Substitutions in an antibody Fv directed at a Kriegella HPt domain-containing protein

The site on this HPt domain-containing protein from Kriegella posed a mixed chemical problem. Its leucines and methionines offered nonpolar surface, but they lay beside acidic side chains that are costly to bury without a polar partner. All structures and outcomes were computed, and none was measured experimentally.

Target sequence: MKNFKTLQSLTKNNANSDAANIDLKPLYDDCMGDCDMLEELIGLYKKNILEFVGQTKINLENQDCKGLKFSIHKLKCSLLLLKTQDLFNIVEKMHVICVAEEDTGQLQNLFKCFLDSYPSIERAIDKQFLNLLNKE

Starting Fv, heavy and light chains: VH: QVQLQQSGPELEKPGASVKISCKASGYTFTDYKINWVKQSHGKSLEWIGLILTMFGVTSYNQKFRGKATLTVDKSSSTAYMDLLSLTSEDSAVYFCARAALGESLLDYWGSGTPVTVSS VL: DIELTQSPAIMSASPGEKVTMTCSASSSVDVLHWYQQKSGTSPKRWIYDASILASGVPGRFSGSGSGNSYSLTISSVEAEDDATYYCQQVNKSPATFGSGTKVEIK

A model of the two together, with the target as the first chain:
């Protein structure tokens, strides 16, 4: 059975989201409360997301599965760093479809779900970072 | 078994630079942070900084900004510290030490690298 | 910077004696670790989170404290305990170490 019908159907029936579960405290502690280091790590996360988005648009247009697999592998460490598990699960599903040479329409839908999910995650990260700065 | 193997003793002149290496073995390098610690005259310990090895992102003790530069080479599981513009005050033993991500204990330490800056 | 003041700086003890050393922080800390360093060697993990013994540390060692005041106790010292003991805070950058307590066994 395919688990990739639509991510929209999953998000409508599931209250679990990365935005609701973002917690910067463990990473802040790994930085020993150095907010400049934490800000740099957040910046790298955002940069790597933007690179993935730009490269994936091109790879999907060109039906370039090798390029897509490369972009996914490059992003995974960043997704794990901030424990954005929903985004990680989306890109894993894209990887499985790409390797299996299955319906590329599912890849477009998963990418749209990634794009729809990310802005709220970014806002949650920024809000928690601001809260950590205010606590000092 | 976990090891942090440091490069050997350095004897340098004032104004020179030195690069100290810390090669890790027996564990997954990118699951740990590498800290650097200065020990003057076998007494006081001063924290220099840390590097998050997966991304090469650093935090420095302000006292050592401009003096020390921390880097990693993930392919060789090696951390490096460059000390710049050496003075006699930089004469010390320098340790690398690891802490797991999510933890702060320095659970394994390198053997130390003596640096002597002669006049 | 959070200053850690260790007391005493140096102590002598005979085998079998109980010794206690202290680590006082200039402001409250949540996490404090202890390291043992024998002459000419690297520091070793010893006690973490104030009271938890690292693997291989003899049961005669104990740690306690919270906030600004921490202690390390050796219930009955042995010759192998001849070393310097350092406390460390990691609550805020920069991490800081105490100046050490040197234990000399007669």
């Amino acid at each position: 059975m395919k688990n990739f019908k639509t991510l929209q159907s999953l998000t409508k029936n599931n209250a679990n989201s990365d935005a609701a579960n973002i917690d910067l405290k463990p990473l802040y502690d790994d930085c020993m409360g150095d907010c400049d280091m934490l800000e740099e790590l957040i910046g790298l996360y955002k940069k790597n997301i933007l690179e993935f988005v730009g490269q994936t648009k091109i790879n999907l247009e060109n039906q370039d599965c090798k390029g897509l697999k490369f972009s996914i592998h490059k992003l995974k460490c960043s997704l794990l760093l901030l424990k954005t598990q929903d985004l990680f699960n989306i890109v894993e599903k894209m990887h499985v479809i790409c390797v299996a040479e299955e319906d590329t329409g599912q890849l477009q839908n998963l990418f749209k779900c990634f794009l729809d999910s990310y802005p709220s995650i970014e806002r949650a990260i920024d809000k928690q970072f601001l809260n950590l700065l205010n606590k000092e | 078994q976990v090891q942090l193997q440091q490069s050997g003793p350095e004897l340098e002149k004032p104004g020179a630079s030195v690069k100290i290496s810390c090669k890790a073995s027996g564990y997954t390098f990118t699951d740990y942070k590498i800290n650097w610690v200065k020990q003057s005259h076998g007494k006081s310990l001063e924290w220099i900084g840390l590097i998050l090895t997966m991304f090469g992102v650093t935090s420095y003790n302000q006292k050592f900004r401009g003096k020390a530069t921390l880097t990693v080479d993930k392919s060789s599981s090696t951390a490096y510290m460059d000390l710049l513009s050496l003075t006699s005050e930089d004469s010390a033993v320098y340790f690398c030490a690891r802490a797991a991500l999510g933890e702060s204990l320095l659970d394994y330490w390198g053997s130390g690298t003596p640096v002597t800056v002669s006049s | 910077d959070i200053e850690l003041t260790q007391s005493p700086a140096i102590m002598s003890a005979s085998p079998g004696e109980k010794v206690t050393m202290t680590c006082s922080a200039s402001s409250s800390v949540d996490v404090l670790h202890w390291y043992q360093q024998k002459s000419g060697t690297s520091p070793k993990r010893w006690i973490y989170d104030a009271s938890i013994l690292a693997s291989g540390v003899p049961g005669r060692f104990s740690g306690s404290g919270s906030g600004n005041s921490y202690s390390l106790t050796i219930s009955s010292v042995e010759a192998e305990d001849d070393a310097t003991y350092y406390c460390q805070q990691v609550n805020k950058s920069p991490a800081t170490f105490g100046s050490g307590t040197k234990v000399e066994i007669k």

Residues were numbered sequentially along each chain. Initially, heavy CDR-H2 covered target Met37, Leu41, Cys77 and Leu81, heavy Lys33 and Gly102 engaged target Asp30, and light CDR-L3 lay against target Met32. Each trial modified the baseline, the best design up to that point.

Given heavy Leu52Ile and Val57Ile with light Ser93Leu and Ala95Pro, the first variant was expected to fall far short of the baseline in binding. The original heavy residues had shared target Met37 and Leu41, and both light residues had touched target Met32. No reliable pose emerged, so the cause could not be located.

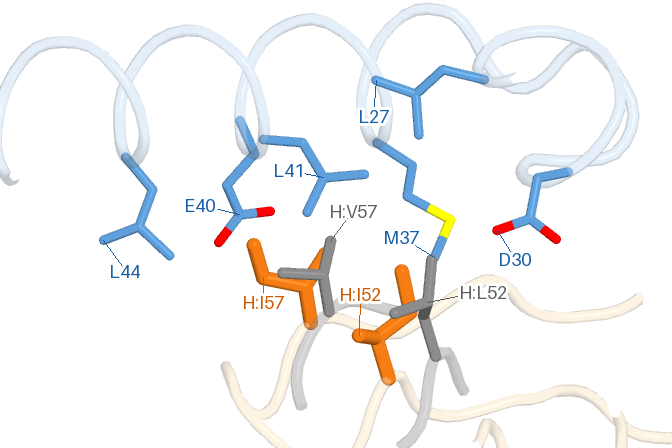
Heavy Val57Ile and Leu52Ile near target Met37 and Leu41, with old side chains gray, new ones orange and target residues blue. Each close-up shows one of several predicted models, with close polar atoms joined by dashes; the description keeps to bonds found in a majority of the models.

Trial 2 combined heavy Lys33Tyr, Leu50Asn and Phe55Trp with light Lys92Thr; predicted affinity decreased. Heavy Tyr33 replaced a salt bridge to target Asp30 with a hydrogen bond, while heavy Asn50 gave up target Met32 and bonded to the Asp30 backbone. Heavy Trp55 traded target Cys77 for Leu44 and Ser78, and light position 92 stayed peripheral. The new contacts may not have repaid the lost charge pairing and nonpolar packing.

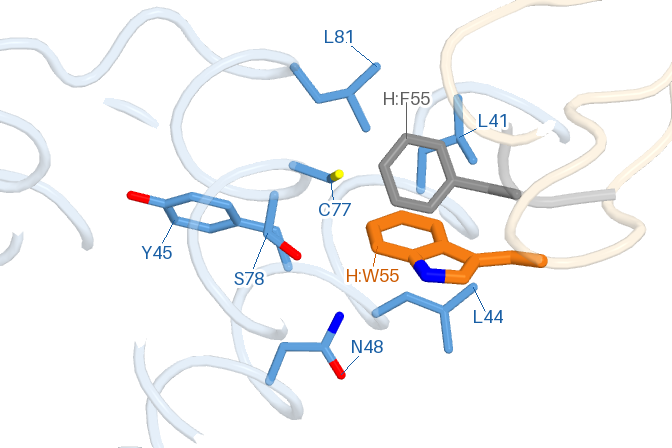
Heavy Phe55Trp with target Leu41, Leu44, Cys77, Ser78 and Leu81.

Versus the baseline, the heavy Val57Trp and Ala100Asn variant of trial 3 was probably a much weaker binder. Heavy Val57 had rested on target Met37, Glu40 and Leu41, whereas heavy Ala100 in CDR-H3 only grazed target Asp30. An indole may have been too large at position 57, but the complex was too uncertain to show this.

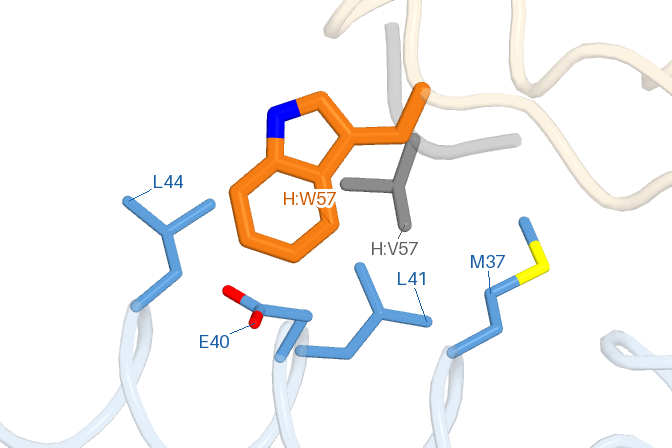
Heavy Val57Trp with target Met37, Glu40, Leu41 and Leu44.

With heavy Leu50Trp, Val57Glu and Thr58Phe and light Lys92Asn in trial 4, the Fv was predicted to bind far less readily. No dependable pose was obtained. Heavy Thr58 and light Lys92 had been marginal contacts. Plausible liabilities were a bulky ring where heavy Leu50 had met target Met32 and Met37, and a new carboxylate beside target Glu40.

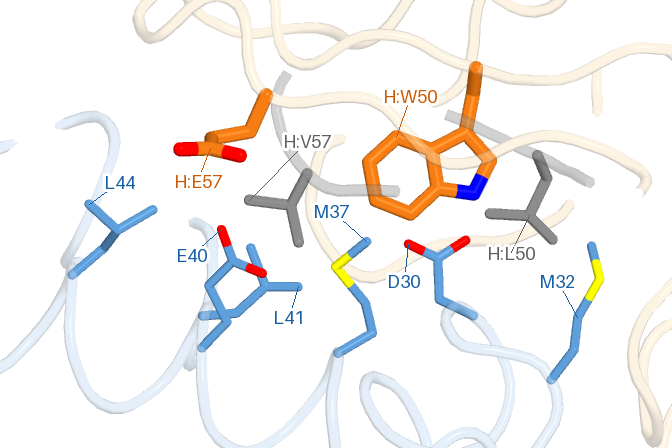
Heavy Val57Glu and Leu50Trp with target Met32, Met37, Glu40 and Leu41.

Given heavy Leu52Trp and Val57Ile with light Ala95Phe, the trial 5 variant was expected to bind less well than the baseline. The modelled Fv moved to another surface. Heavy Trp52 met target Lys112, Leu115 and Asp116, heavy Ile57 met target Val53, Lys57 and Leu115, and light Phe95 had no stable partner. The enlarged side chains may have fitted the original site poorly.

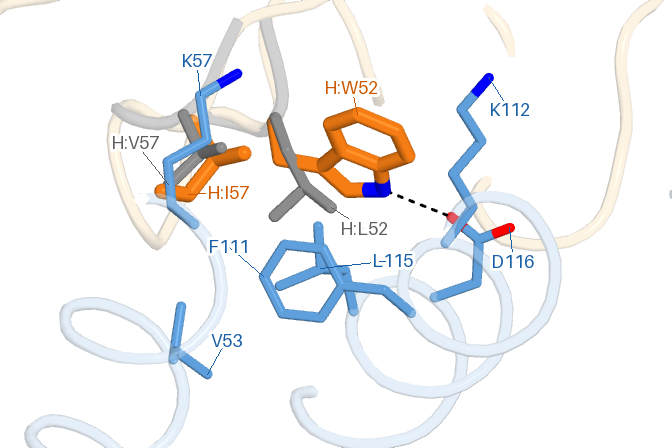
Heavy Val57Ile and Leu52Trp near target Val53, Lys57, Lys112 and Leu115, with the old binder laid onto the new pose.

Trial 6 paired heavy Val57Ile with light Val90Ser; computed affinity decreased. Both positions kept their partners, but heavy Leu50 lost target Met32 and heavy Ser59 no longer packed against target Asp34. Serine offers a methionine less nonpolar surface than valine does, although the contacts did not establish which substitution was responsible.

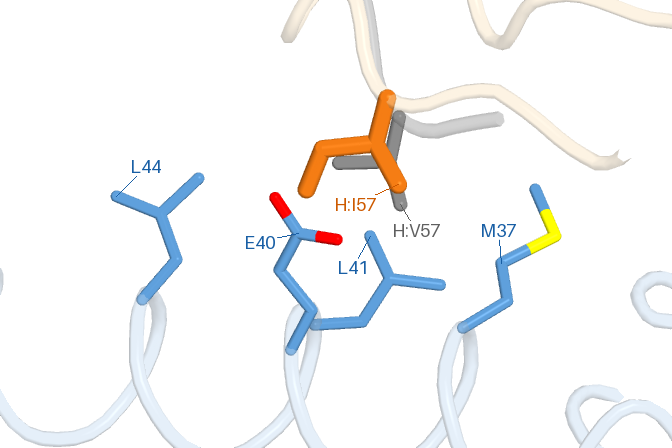
Heavy Val57Ile with target Met37, Glu40 and Leu41.

Versus the baseline, the trial 7 variant, carrying heavy Asn35His, Ser59Asn and Gly102Asp with light Ser93Pro, was probably far weaker. It yielded no credible pose. Heavy Asn35 had scarcely reached the target, but heavy Ser59, heavy Gly102 and light Ser93 had hydrogen-bonded to target Asp34, Asp30 and Met32, respectively. The new aspartate may have repelled target Asp30, and proline lacks the amide hydrogen that a backbone bond can require.

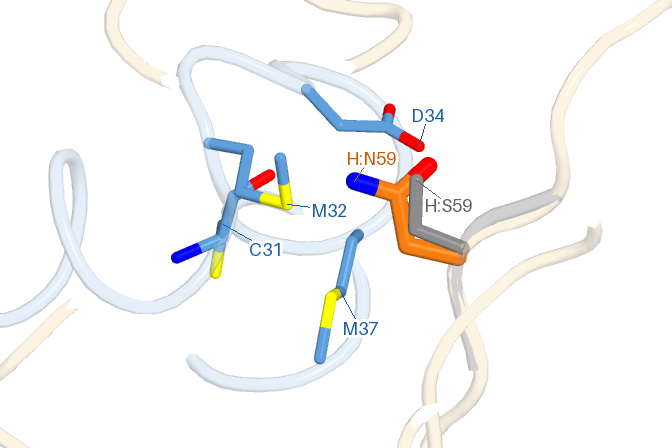
Heavy Ser59Asn with target Met32, Asp34 and Met37, the variant laid onto the earlier design's pose.

With heavy Gly102His and light Ser93Ile in trial 8, the Fv was predicted to bind more readily. Heavy His102 in CDR-H3 retained glycine's backbone bond to target Asp30. It added hydrogen bonds to that residue and to the target Leu80 and Leu81 backbones, and packed against Pro26, Leu27, Leu81 and Lys83. An imidazole, which offers both a flat face and polar nitrogens, plausibly suited this mixed surface. Light Ile93 kept the backbone bond to target Met32 and also reached Asp34. The pair, whose contributions were not separated, entered the baseline.

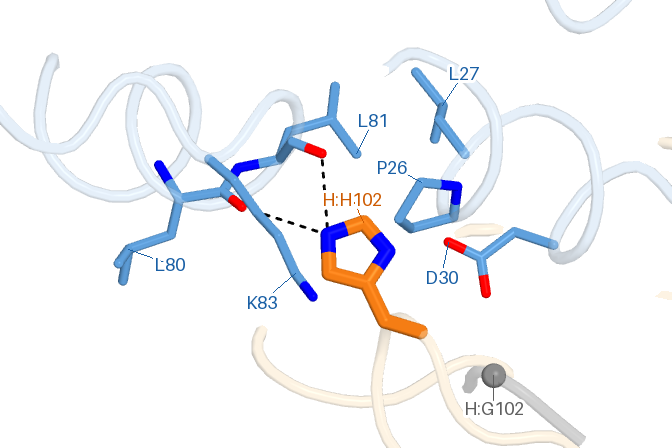
Heavy Gly102His with target Pro26, Leu27, Asp30, Leu80, Leu81 and Lys83.

Given heavy Lys33Glu, Phe55Leu, Val57Ile and His102Gly, the trial 9 variant was expected to fall well below this baseline. Its placement was unresolved. The substitutions removed the histidine, turned the salt-bridge partner of target Asp30 into a like charge, and shrank the side chain covering target Leu41, Leu44 and Leu81. Any of these could have contributed.

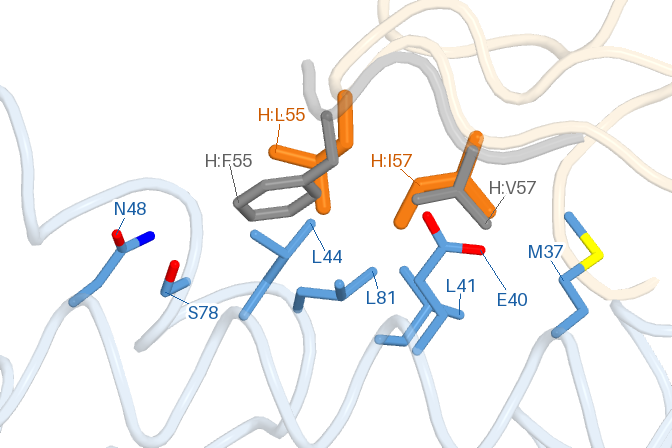
Heavy Val57Ile and Phe55Leu with target Met37, Leu41, Leu44 and Leu81.

Trial 10 introduced heavy Leu52Phe and light Asn91Arg; predicted affinity roughly matched the baseline. Heavy Phe52 extended beyond target Met37 and Leu41 to Leu27, Asp30 and Leu81. Light Arg91, replacing a residue that only brushed target Met32, formed a salt bridge with Asp29 but approached the like-charged Lys25. The added contacts brought no clear net benefit, and the baseline was retained.

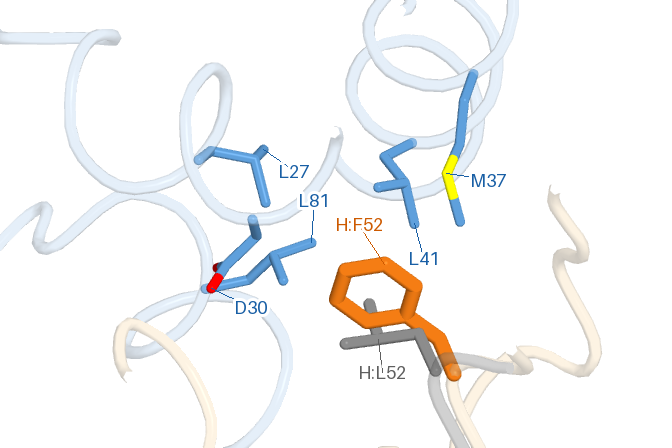
Heavy Leu52Phe with target Leu27, Asp30, Met37, Leu41 and Leu81.

Versus the baseline, the heavy Leu52Phe, Met54Phe and Ala99Leu variant of trial 11 was probably the weaker binder. Heavy Phe52 again spread across the site, Phe54 kept methionine's contact with target Cys77, and Leu99 reached target Met32 where alanine had made no steady contact. However, heavy Leu101 and His102 both lost their packing on target Leu81, and His102 lost a hydrogen bond to Asp30. The added bulk may have disturbed CDR-H3 in this background.

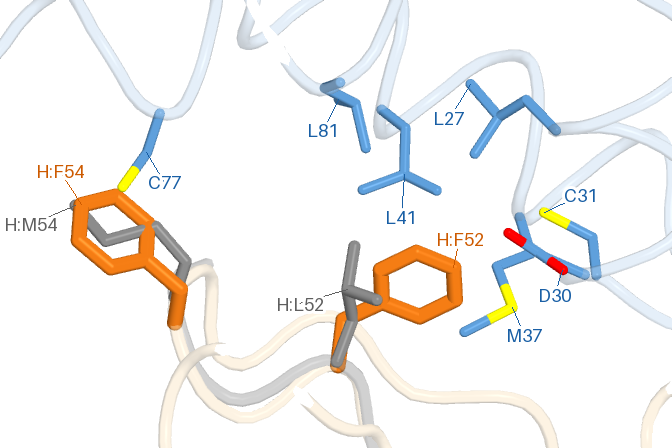
Heavy Leu52Phe and Met54Phe with target Leu27, Cys31, Met37, Leu41 and Cys77.

With heavy Asp31His and Lys33Ser and light Asn91Arg in trial 12, the Fv was predicted to bind more readily. Neither new CDR-H1 residue made steady contact, so the salt bridge from heavy Lys33 to target Asp30 proved dispensable here. Light Arg91 paired with and packed against target Asp29, though still near Lys25, and heavy Leu50 regained target Met32. Because the arginine had also appeared in the neutral trial 10, the gain may have depended on removing an acid near an acidic site or on shortening heavy position 33. This variant became the baseline.

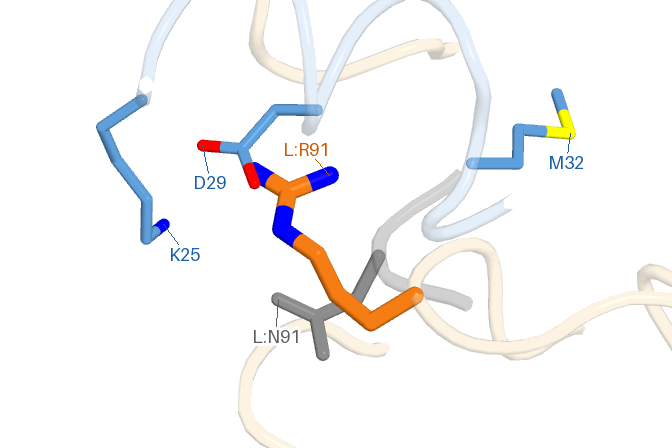
Light Asn91Arg with target Lys25, Asp29 and Met32.

Given heavy Met54Ile, Ser59Asn and Leu101Lys, the trial 13 variant was expected to bind far more weakly than the baseline. Heavy Ile54 still touched target Cys77, Asn59 kept the hydrogen bond to target Asp34 but not the packing, and the formerly marginal position 101 gained a salt bridge to target Asp30. Meanwhile, heavy Trp47, Phe55 and Val57 lost target Met32, Leu41 and Glu40, respectively. The new ion pair apparently did not compensate for the loosened packing.

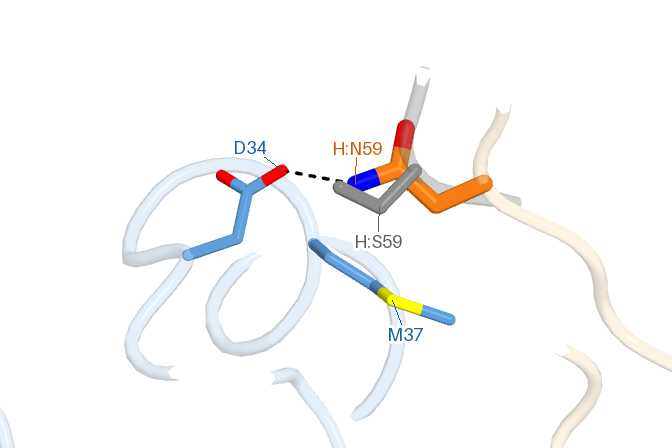
Heavy Ser59Asn with target Asp34 and Met37.

Trial 14 combined heavy Leu52Phe, Met54Phe and Ala99Leu with light Asp30Asn; predicted affinity increased, and the substitutions were kept. Heavy Phe52 spanned target Leu27, Cys31, Met37, Leu41 and Leu81, where leucine had by then touched only Leu41. Heavy Phe54 stayed on target Cys77, Leu99 now met target Asp30, and His31 reached target Leu80. Light Asn30 made no steady contact but removed another negative charge. The same heavy substitutions had fared worse in trial 11, and heavy His102 again lost a bond to target Asp30, so that loss alone could not explain the earlier result. The difference presumably arose from light Asp30Asn or the trial 12 substitutions, perhaps through room freed by heavy Ser33.

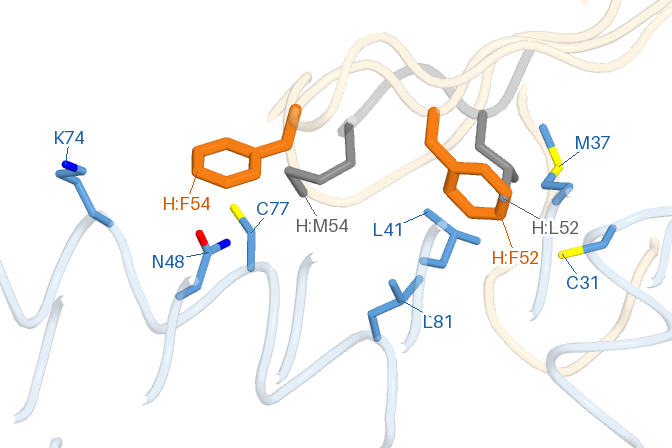
Heavy Leu52Phe and Met54Phe with target Cys31, Met37, Leu41, Cys77 and Leu81.

The best design overall accumulated the substitutions of trials 8, 12 and 14. Its interface was modelled with confidence, and it was predicted to bind far better than the starting Fv.

Final sequence: VH: QVQLQQSGPELEKPGASVKISCKASGYTFTHYSINWVKQSHGKSLEWIGLIFTFFGVTSYNQKFRGKATLTVDKSSSTAYMDLLSLTSEDSAVYFCARLALHESLLDYWGSGTPVTVSS VL: DIELTQSPAIMSASPGEKVTMTCSASSSVNVLHWYQQKSGTSPKRWIYDASILASGVPGRFSGSGSGNSYSLTISSVEAEDDATYYCQQVRKIPATFGSGTKVEIK

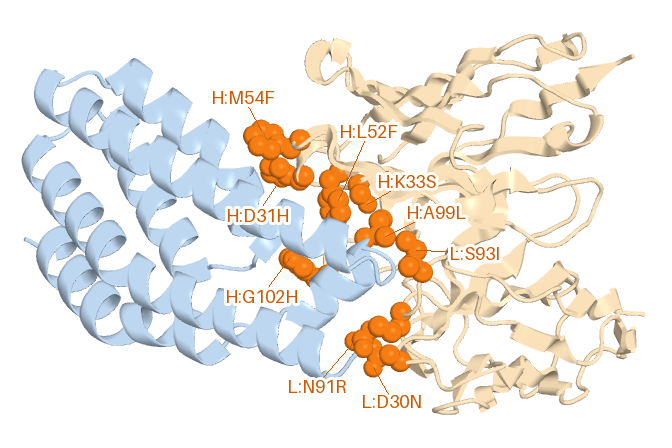
The whole final complex, with the target pale blue, the binder pale orange and side chains that differ from the start as orange spheres.

Overall, the predictions favored nonpolar coverage of target Leu27, Met37, Leu41, Cys77 and Leu81 by phenylalanines at heavy 52, 54 and 55 and a compact valine at heavy 57. The new rings at 52 and 54, with heavy Leu99, helped only alongside other changes. Target Met32 was best accommodated by heavy Trp47 and Leu50 and light Val90, Ile93 and Ala95, with a backbone bond from light 93. At the polar edge, the favored partners were heavy His102 for target Asp30 and the Leu80 and Leu81 backbones, a small heavy Ser59 for Asp34, and light Arg91 for Asp29. The predictions argued against adding acids near the target's carboxylates, placing tryptophan in CDR-H2, replacing heavy Val57 or Ser59, putting proline at light 93 or 95, and trading packing for a salt bridge. Each of these preferences was inferred from substitutions made in combination.